# Side-chain changes in a minibinder against an HTH asnC-type domain-containing protein

The target is an HTH asnC-type domain-containing protein.

Target sequence: MITKQEQQLLSILRSNARASISDLARVLNLSRSTVQNRMTKLEQSGVIKGYAVQYGSEYQDNLVSSHVSIKVRQKLTAKTNAELRQVSEVSELYAISGEYDLIAIVQAESLEQLSHILDNIGNLEGVERTNSSVILETKFKR

Starting binder sequence: QSVMGIIRDGLQRGADFSSREMGDLVRAYRSPERQRQLLEVFMAIPRYRADAERRLRELEAAQ

All structures and effects on binding described here are computed rather than measured, and may be mistaken.

## I6L and D24K

The first mutant combines I6L in helix 1 with D24K in helix 2, and the modelled interface improves over the starting design. Binder Leu6 lies against target Ser132 and Val134, as isoleucine did, but gives up Ser133. Binder Asp24 had no lasting partner, whereas the longer Lys24 donates a hydrogen bond to the backbone of target Asp61. That bond may contribute, although the two changes cannot be separated. Both enter the baseline, the best design so far.

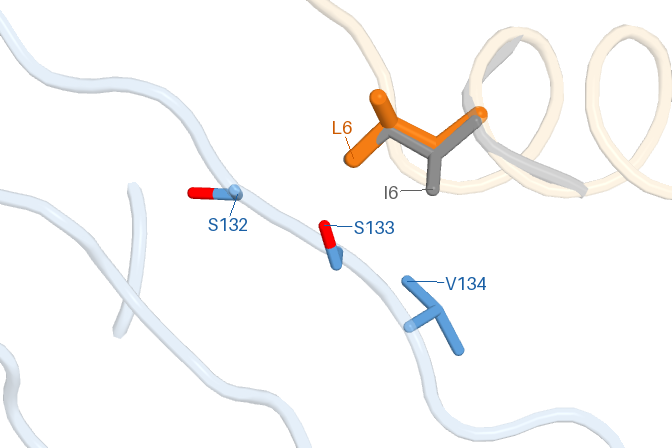
I6L beside target Ser132, Ser133 and Val134, with the old side chain gray, the new one orange and target residues blue. Here and below, any dashes link polar atoms that lie close in one sampled model; some don't hold up in repeat predictions, and the text doesn't count them.

## G10L and F17M

With G10L in helix 1 and F17M in the following loop, the modelled interface deteriorates sharply. Binder Leu10 rests on target Leu136, which glycine only grazed, and Met17 keeps the contact that phenylalanine made with the same leucine. Further contacts appear elsewhere, so the contacts do not explain the decline. Neither change is kept.

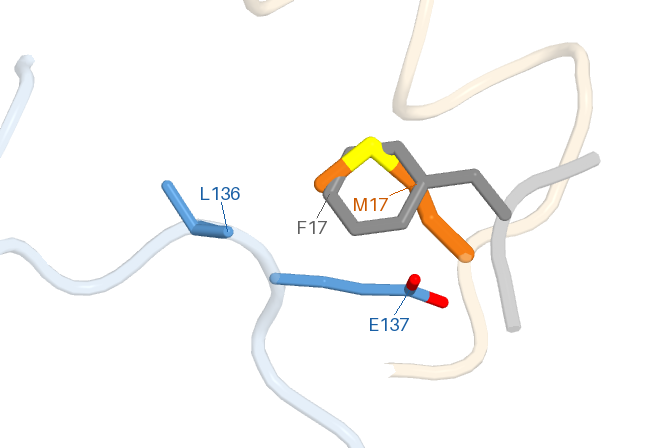
F17M with target Leu136 and Glu137.

## A28I

A28I, alone in helix 2, causes a large deterioration of the modelled interface. Binder Ala28 sits against target Leu111, and their backbones share a hydrogen bond. With isoleucine, the binder can no longer be placed reliably. A side chain that branches so near the main chain probably obstructs this close approach. The baseline retains alanine.

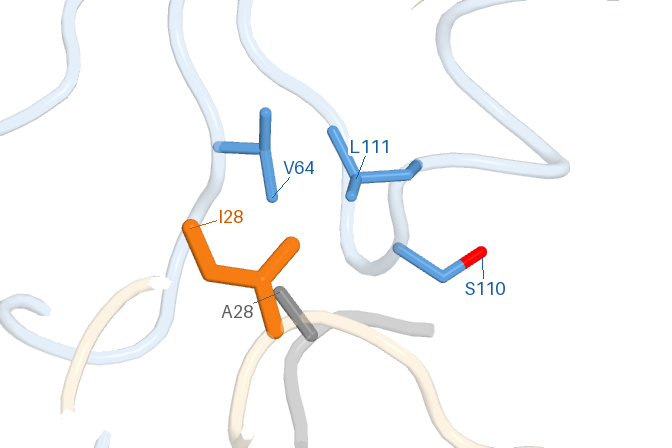
A28I with target Val64, Ser110 and Leu111.

## D16I and A28I

When the loop change D16I accompanies A28I, the modelled interface again deteriorates severely. Binder Asp16 only brushed target Glu137 and Lys139, and the mutant has no dependable placement from which to read new contacts. A28I suffices for such a result, so little can be concluded about D16I.

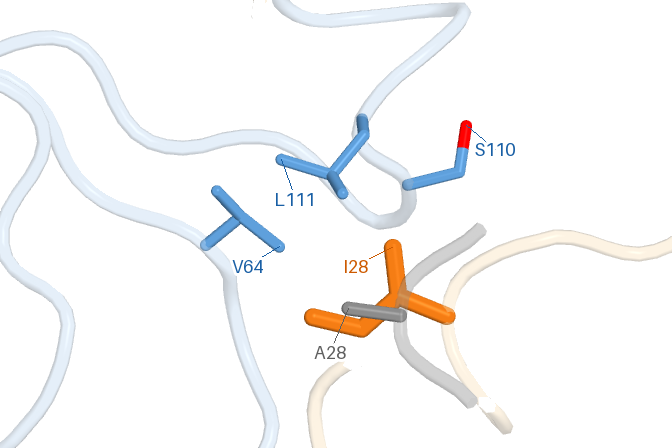
The A28I change of this pair, near target Val64, Ser110 and Leu111.

## F17V, E21R and A50E

Together, F17V, E21R and A50E improve the modelled interface. In the binder's loop, the smaller Val17 still meets target Leu136. In helix 2, Glu21 held a negative charge near target Glu137; Arg21 keeps the packing, removes the likely repulsion and hydrogen-bonds to the backbones of target Asp61 and Leu136. Binder position 50, in helix 4, has no stable target contact with either side chain.

Elsewhere, binder Asp16 gains a salt bridge and a backbone hydrogen bond with target Lys139, and binder Ile7 reaches target Val134, while binder Lys24 loses its bond to target Asp61. No single change can be credited, and all three join the baseline.

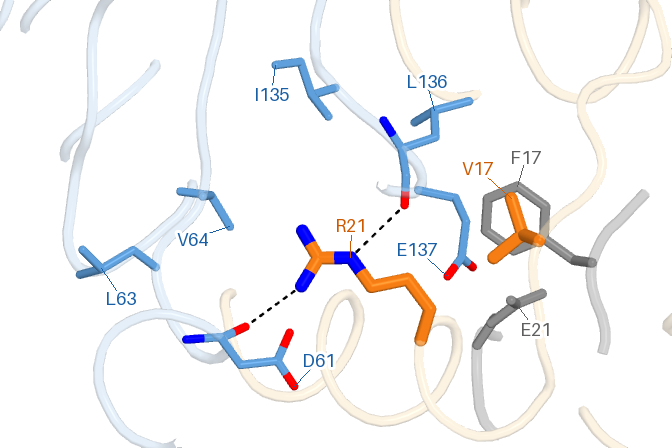
E21R and F17V with target residues including Asp61, Leu136 and Glu137.

## A28G and L38F

Pairing A28G with L38F makes the modelled interface deteriorate greatly. Binder Gly28 loses both the packing and the backbone hydrogen bond that alanine made with target Leu111. Binder Phe38 in helix 3 now leans on Leu111, which its predecessor hardly reached, but binder Arg30 and Ser31 lose contacts with target Ser110 and Glu112, respectively. Glycine may loosen the end of helix 2, though the added ring could also be responsible.

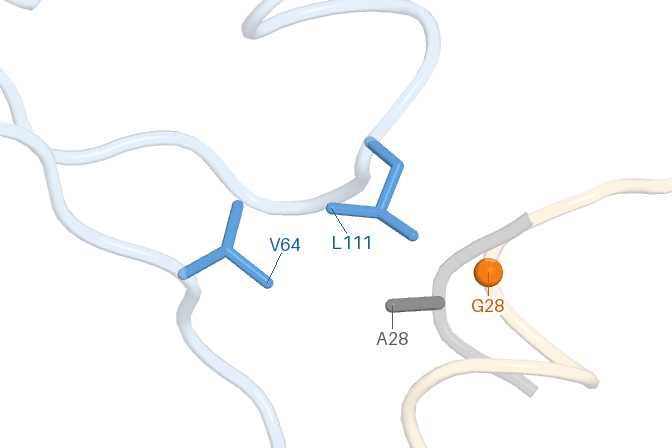
A28G with target Val64 and Leu111.

## L11F, A15L and A28I

The mutant carrying L11F, A15L and A28I shows a steep deterioration of the modelled interface. In the baseline, binder Leu11 in helix 1 contacts target Leu136, and the loop residue Ala15 skims it. The mutant finds no well-defined position on the target, as with A28I alone, which masks any effect of the other changes.

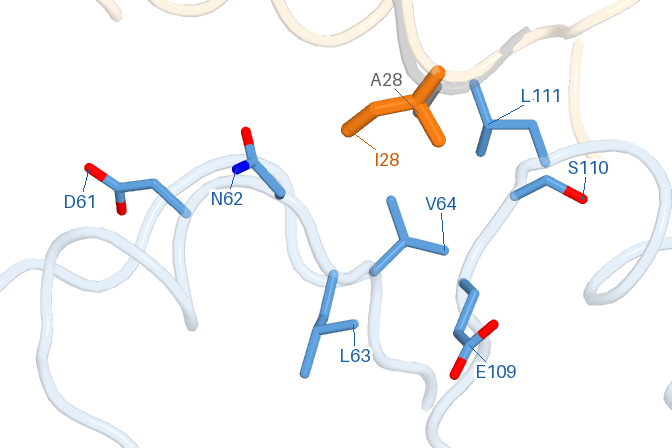
A28I among target residues including Val64, Ser110 and Leu111.

## V3F and L6Y

V3F and L6Y put two aromatic rings on helix 1, and the modelled interface deteriorates markedly. Binder Val3 was nestled against target Leu111, Leu114 and Ser115, and binder Leu6 against target Ser132 and Val134. No trustworthy arrangement of the complex remains. The rings may overfill a surface suited to aliphatic side chains, but their separate effects are unknown.

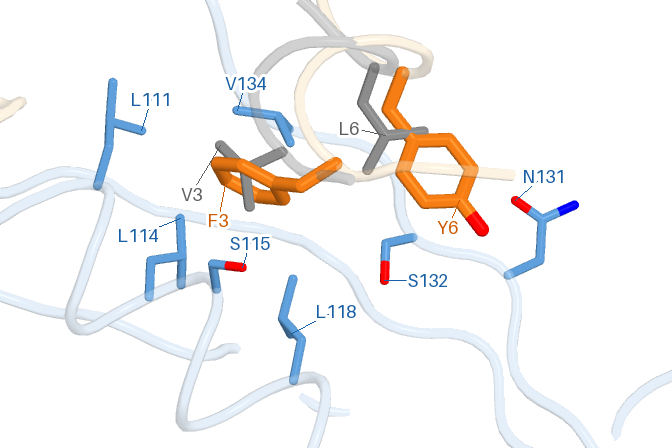
V3F and L6Y with target residues including Leu111, Leu114, Ser115, Ser132 and Val134.

## R21A

With R21A alone, the modelled interface improves. Binder Ala21 still touches target Glu137 but gives up arginine's hydrogen bonds to the backbones of target Asp61 and Leu136. One helical turn away, binder Lys24 rearranges: it exchanges packing on target Asp61 and a hydrogen bond to Asn62 for packing on Asn62 and bonds to the backbones of Asp61 and Leu63. A plausible reading is that two long, positive side chains were competing for the same stretch of target. Ala21 is carried forward.

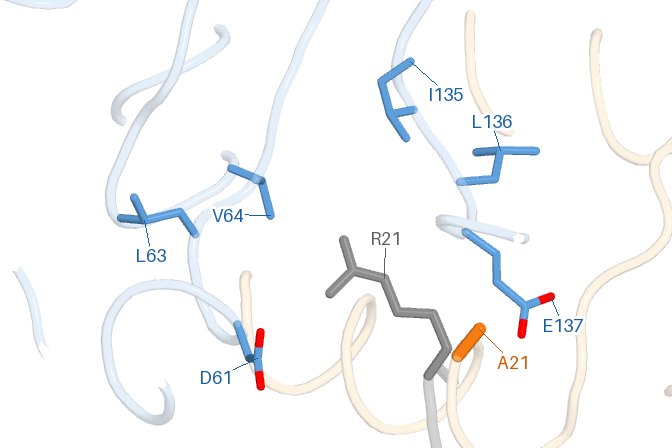
R21A with target residues including Asp61, Leu63, Leu136 and Glu137.

## I7W and V17W

Introducing I7W and V17W leads to a severe deterioration of the modelled interface. Binder Ile7 in helix 1 spanned target Leu111, Val134 and Leu136, and binder Val17 also met Leu136. The mutant cannot be positioned with confidence, perhaps because two tryptophans are too bulky to share this hydrophobic patch.

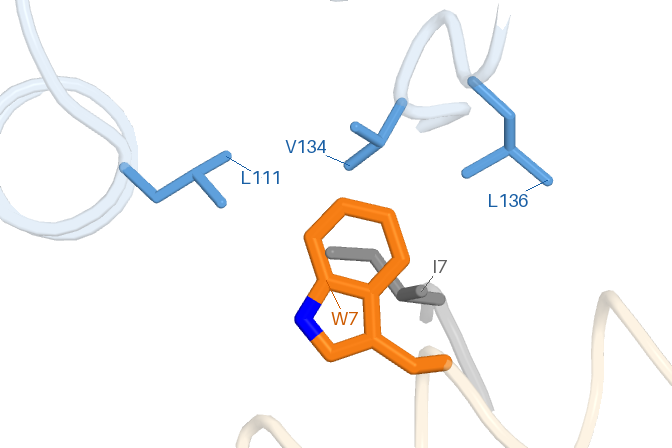
I7W with target Leu111, Val134 and Leu136, the mutant overlaid on the baseline's pose.

## A21R and R27A

Under A21R and R27A, both in helix 2, the modelled interface deteriorates. Binder Arg21 adds hydrogen bonds to the backbones of target Asp61, Leu63 and Leu136, while binder Lys24 loses its own to Asp61 and Leu63. Binder position 27 has no persistent target contact before or after. The result fits the proposed competition between arginine and lysine, although R27A may contribute indirectly.

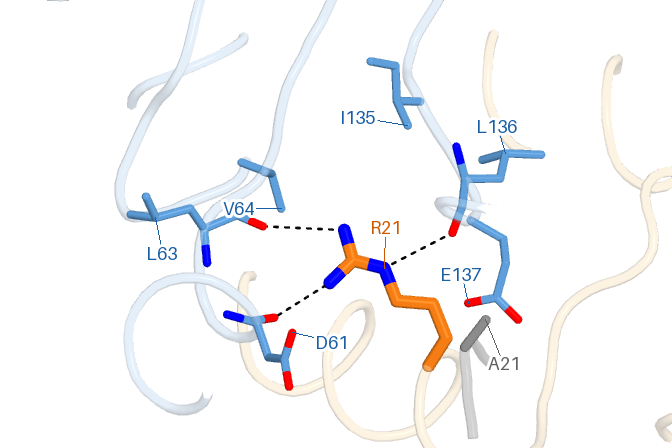
A21R with target residues including Asp61, Leu63, Leu136 and Glu137.

## V3L, K24N and A28H

This mutant combines V3L, K24N and A28H, and its modelled interface deteriorates. Binder Leu3 adds target Val134 to valine's contacts, while the shorter Asn24 rests on target Asp61 without lysine's hydrogen bonds. Binder His28 preserves alanine's contacts with target Leu111, reaches Val64 and bonds to the backbones of Asp61 and Asn62. A larger residue can therefore fit here, but the combination has apparent costs: binder Ile7 leaves target Leu111, and binder Arg34 loses its salt bridge to target Glu112.

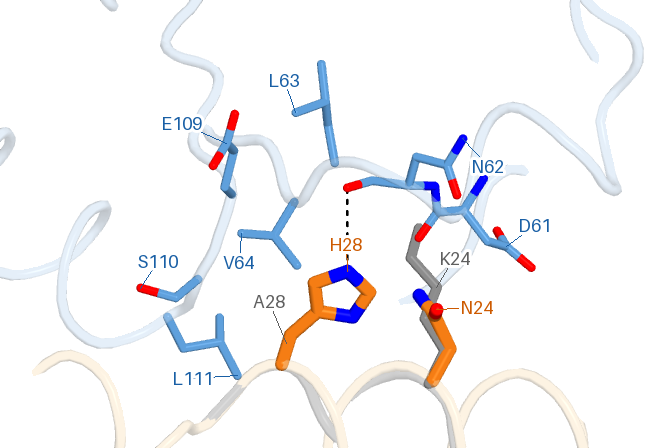
A28H and K24N with target residues including Asp61, Asn62, Val64 and Leu111.

## D16E and A28D

D16E with A28D also makes the modelled interface deteriorate. Binder Glu16 retains the backbone hydrogen bond to target Lys139 but loses aspartate's salt bridge. Binder Asp28 stays bonded to target Leu111 and lies against both it and Val64, a hydrophobic setting that probably disfavors a charge. The salt bridge between binder Arg34 and target Glu112 disappears too, leaving several possible causes.

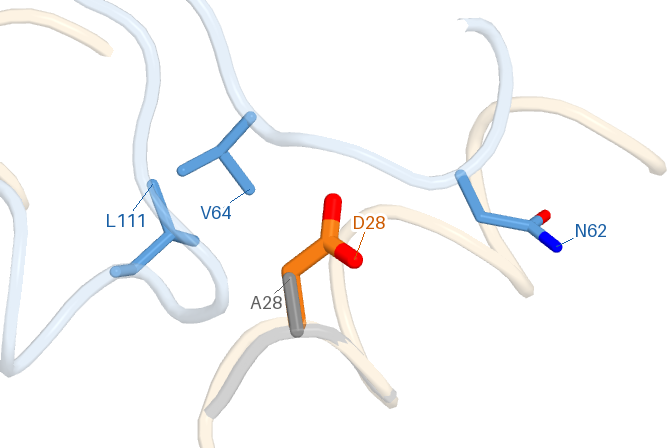
A28D with target Asn62, Val64 and Leu111.

## A15L

After the single loop change A15L, the modelled interface deteriorates. Binder Ala15 was at the edge of contact with target Leu136, and Leu15 finds no consistent partner. The salt bridges from binder Asp16 to target Lys139 and from binder Arg34 to target Glu112 are both lost, suggesting an indirect effect on the loop's shape or the binder's seating.

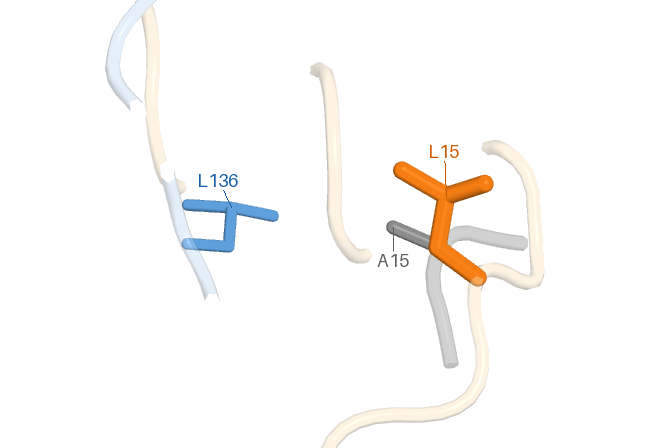
A15L with target Leu136.

## V17Y

V17Y by itself produces a large deterioration of the modelled interface. Binder Tyr17 keeps valine's contact with target Leu136, bonds to its backbone and touches target Glu137. Its neighbors on the binder fare less well: Asp16 loses its salt bridge, Ser18 its backbone hydrogen bond to Glu137, and Leu25 moves from Leu136 to target Leu111. The ring seems to win its contacts by disturbing those around it.

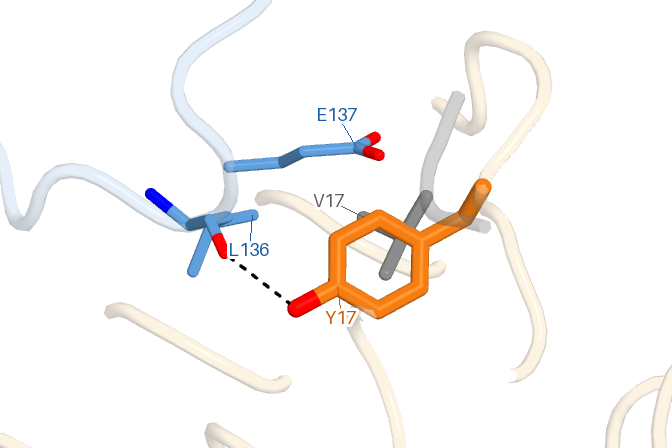
V17Y with target Leu136 and Glu137.

## L6W and R34K

With L6W in helix 1 and R34K in helix 3, the modelled interface deteriorates. Binder Trp6 maintains leucine's contacts with target Ser132 and Val134 and extends to Leu118. Binder Lys34 scarcely reaches target Glu112, where arginine both packed and formed a salt bridge. Lysine's shorter reach may matter despite the conserved charge, though a cost from tryptophan cannot be excluded.

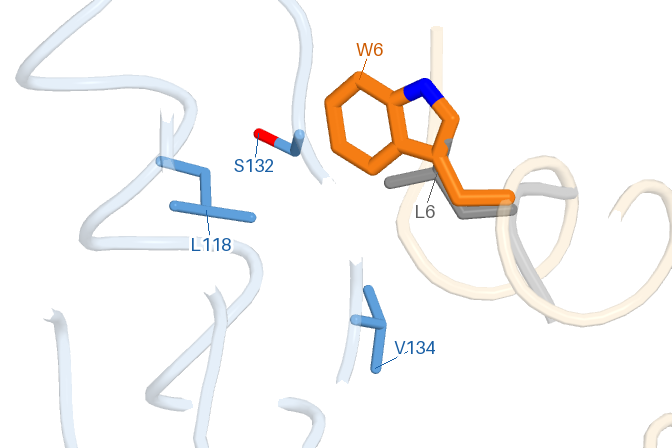
L6W with target Leu118, Ser132 and Val134.

## V17A, L25A and A28M

Combining V17A, L25A and A28M causes the modelled interface to deteriorate drastically. Binder Val17 and Leu25 both covered target Leu136, and binder Ala28 fitted against target Leu111; the mutant has no reliable placement. Reduced hydrophobic cover at one target leucine and crowding at the other are both plausible causes.

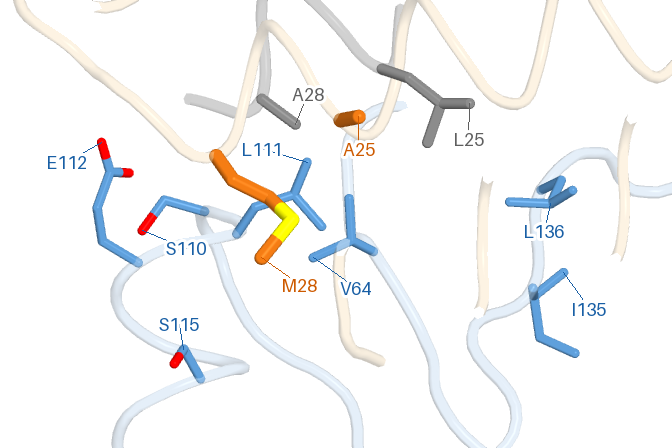
A28M and L25A near target Val64, Leu111 and Leu136, the mutant overlaid on the baseline's pose.

## Y29M

Y29M alters the loop after helix 2, and the modelled interface deteriorates. Binder Met29 contacts target Leu111 and Glu112, as tyrosine did, but binder Ser31 loses its backbone hydrogen bond to Glu112, and binder Arg34 its packing there. The rigid ring may organize this region better than a flexible methionine. The baseline keeps tyrosine.

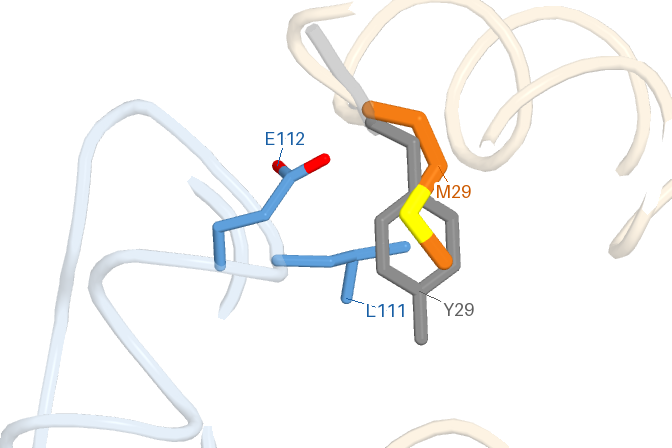
Y29M with target Leu111 and Glu112.

## I6L, F17V, E21A, D24K and A50E together

The best design overall is the baseline reached with R21A. It differs from the start by I6L, F17V, E21A, D24K and A50E, and its modelled interface is greatly improved and confidently predicted.

Final binder sequence: QSVMGLIRDGLQRGADVSSRAMGKLVRAYRSPERQRQLLEVFMAIPRYREDAERRLRELEAAQ

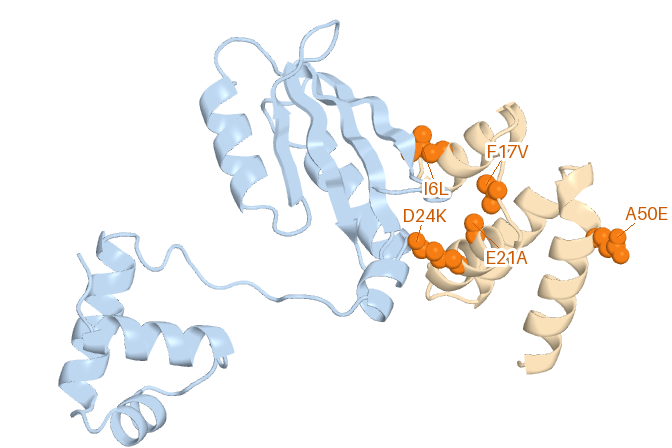
The final complex, with the target pale blue, the binder pale orange and side chains that differ from the start as orange spheres.

The predictions favor aliphatic side chains of moderate size over the target's Leu111, Leu114, Val134 and Leu136, supplied by binder Val3, Leu6, Ile7, Val17 and Leu25. At binder position 28 they favor alanine, which packs against target Leu111 while letting the backbones hydrogen-bond; every mutant that replaces it fares worse.

Polar contacts complete the favored interface. Binder Asp16 pairs with target Lys139, and binder Ser18 bonds to target Glu137. Binder Lys24 reaches the backbones of target Asp61 and Leu63, with a small, neutral Ala21 as its neighbor. Around target Glu112, the binder offers the ring of Tyr29, the backbones of Arg30 and Ser31, and the charge of Arg34.

Single changes argue against the binder carrying isoleucine at 28, tyrosine at 17, leucine at 15, methionine at 29 or arginine at 21. Combined changes suggest, less certainly, avoiding aromatic rings at 3, 6 and 7 and a negative charge at 21. Throughout, the predictions tend to disfavor new contacts that come at the expense of this network.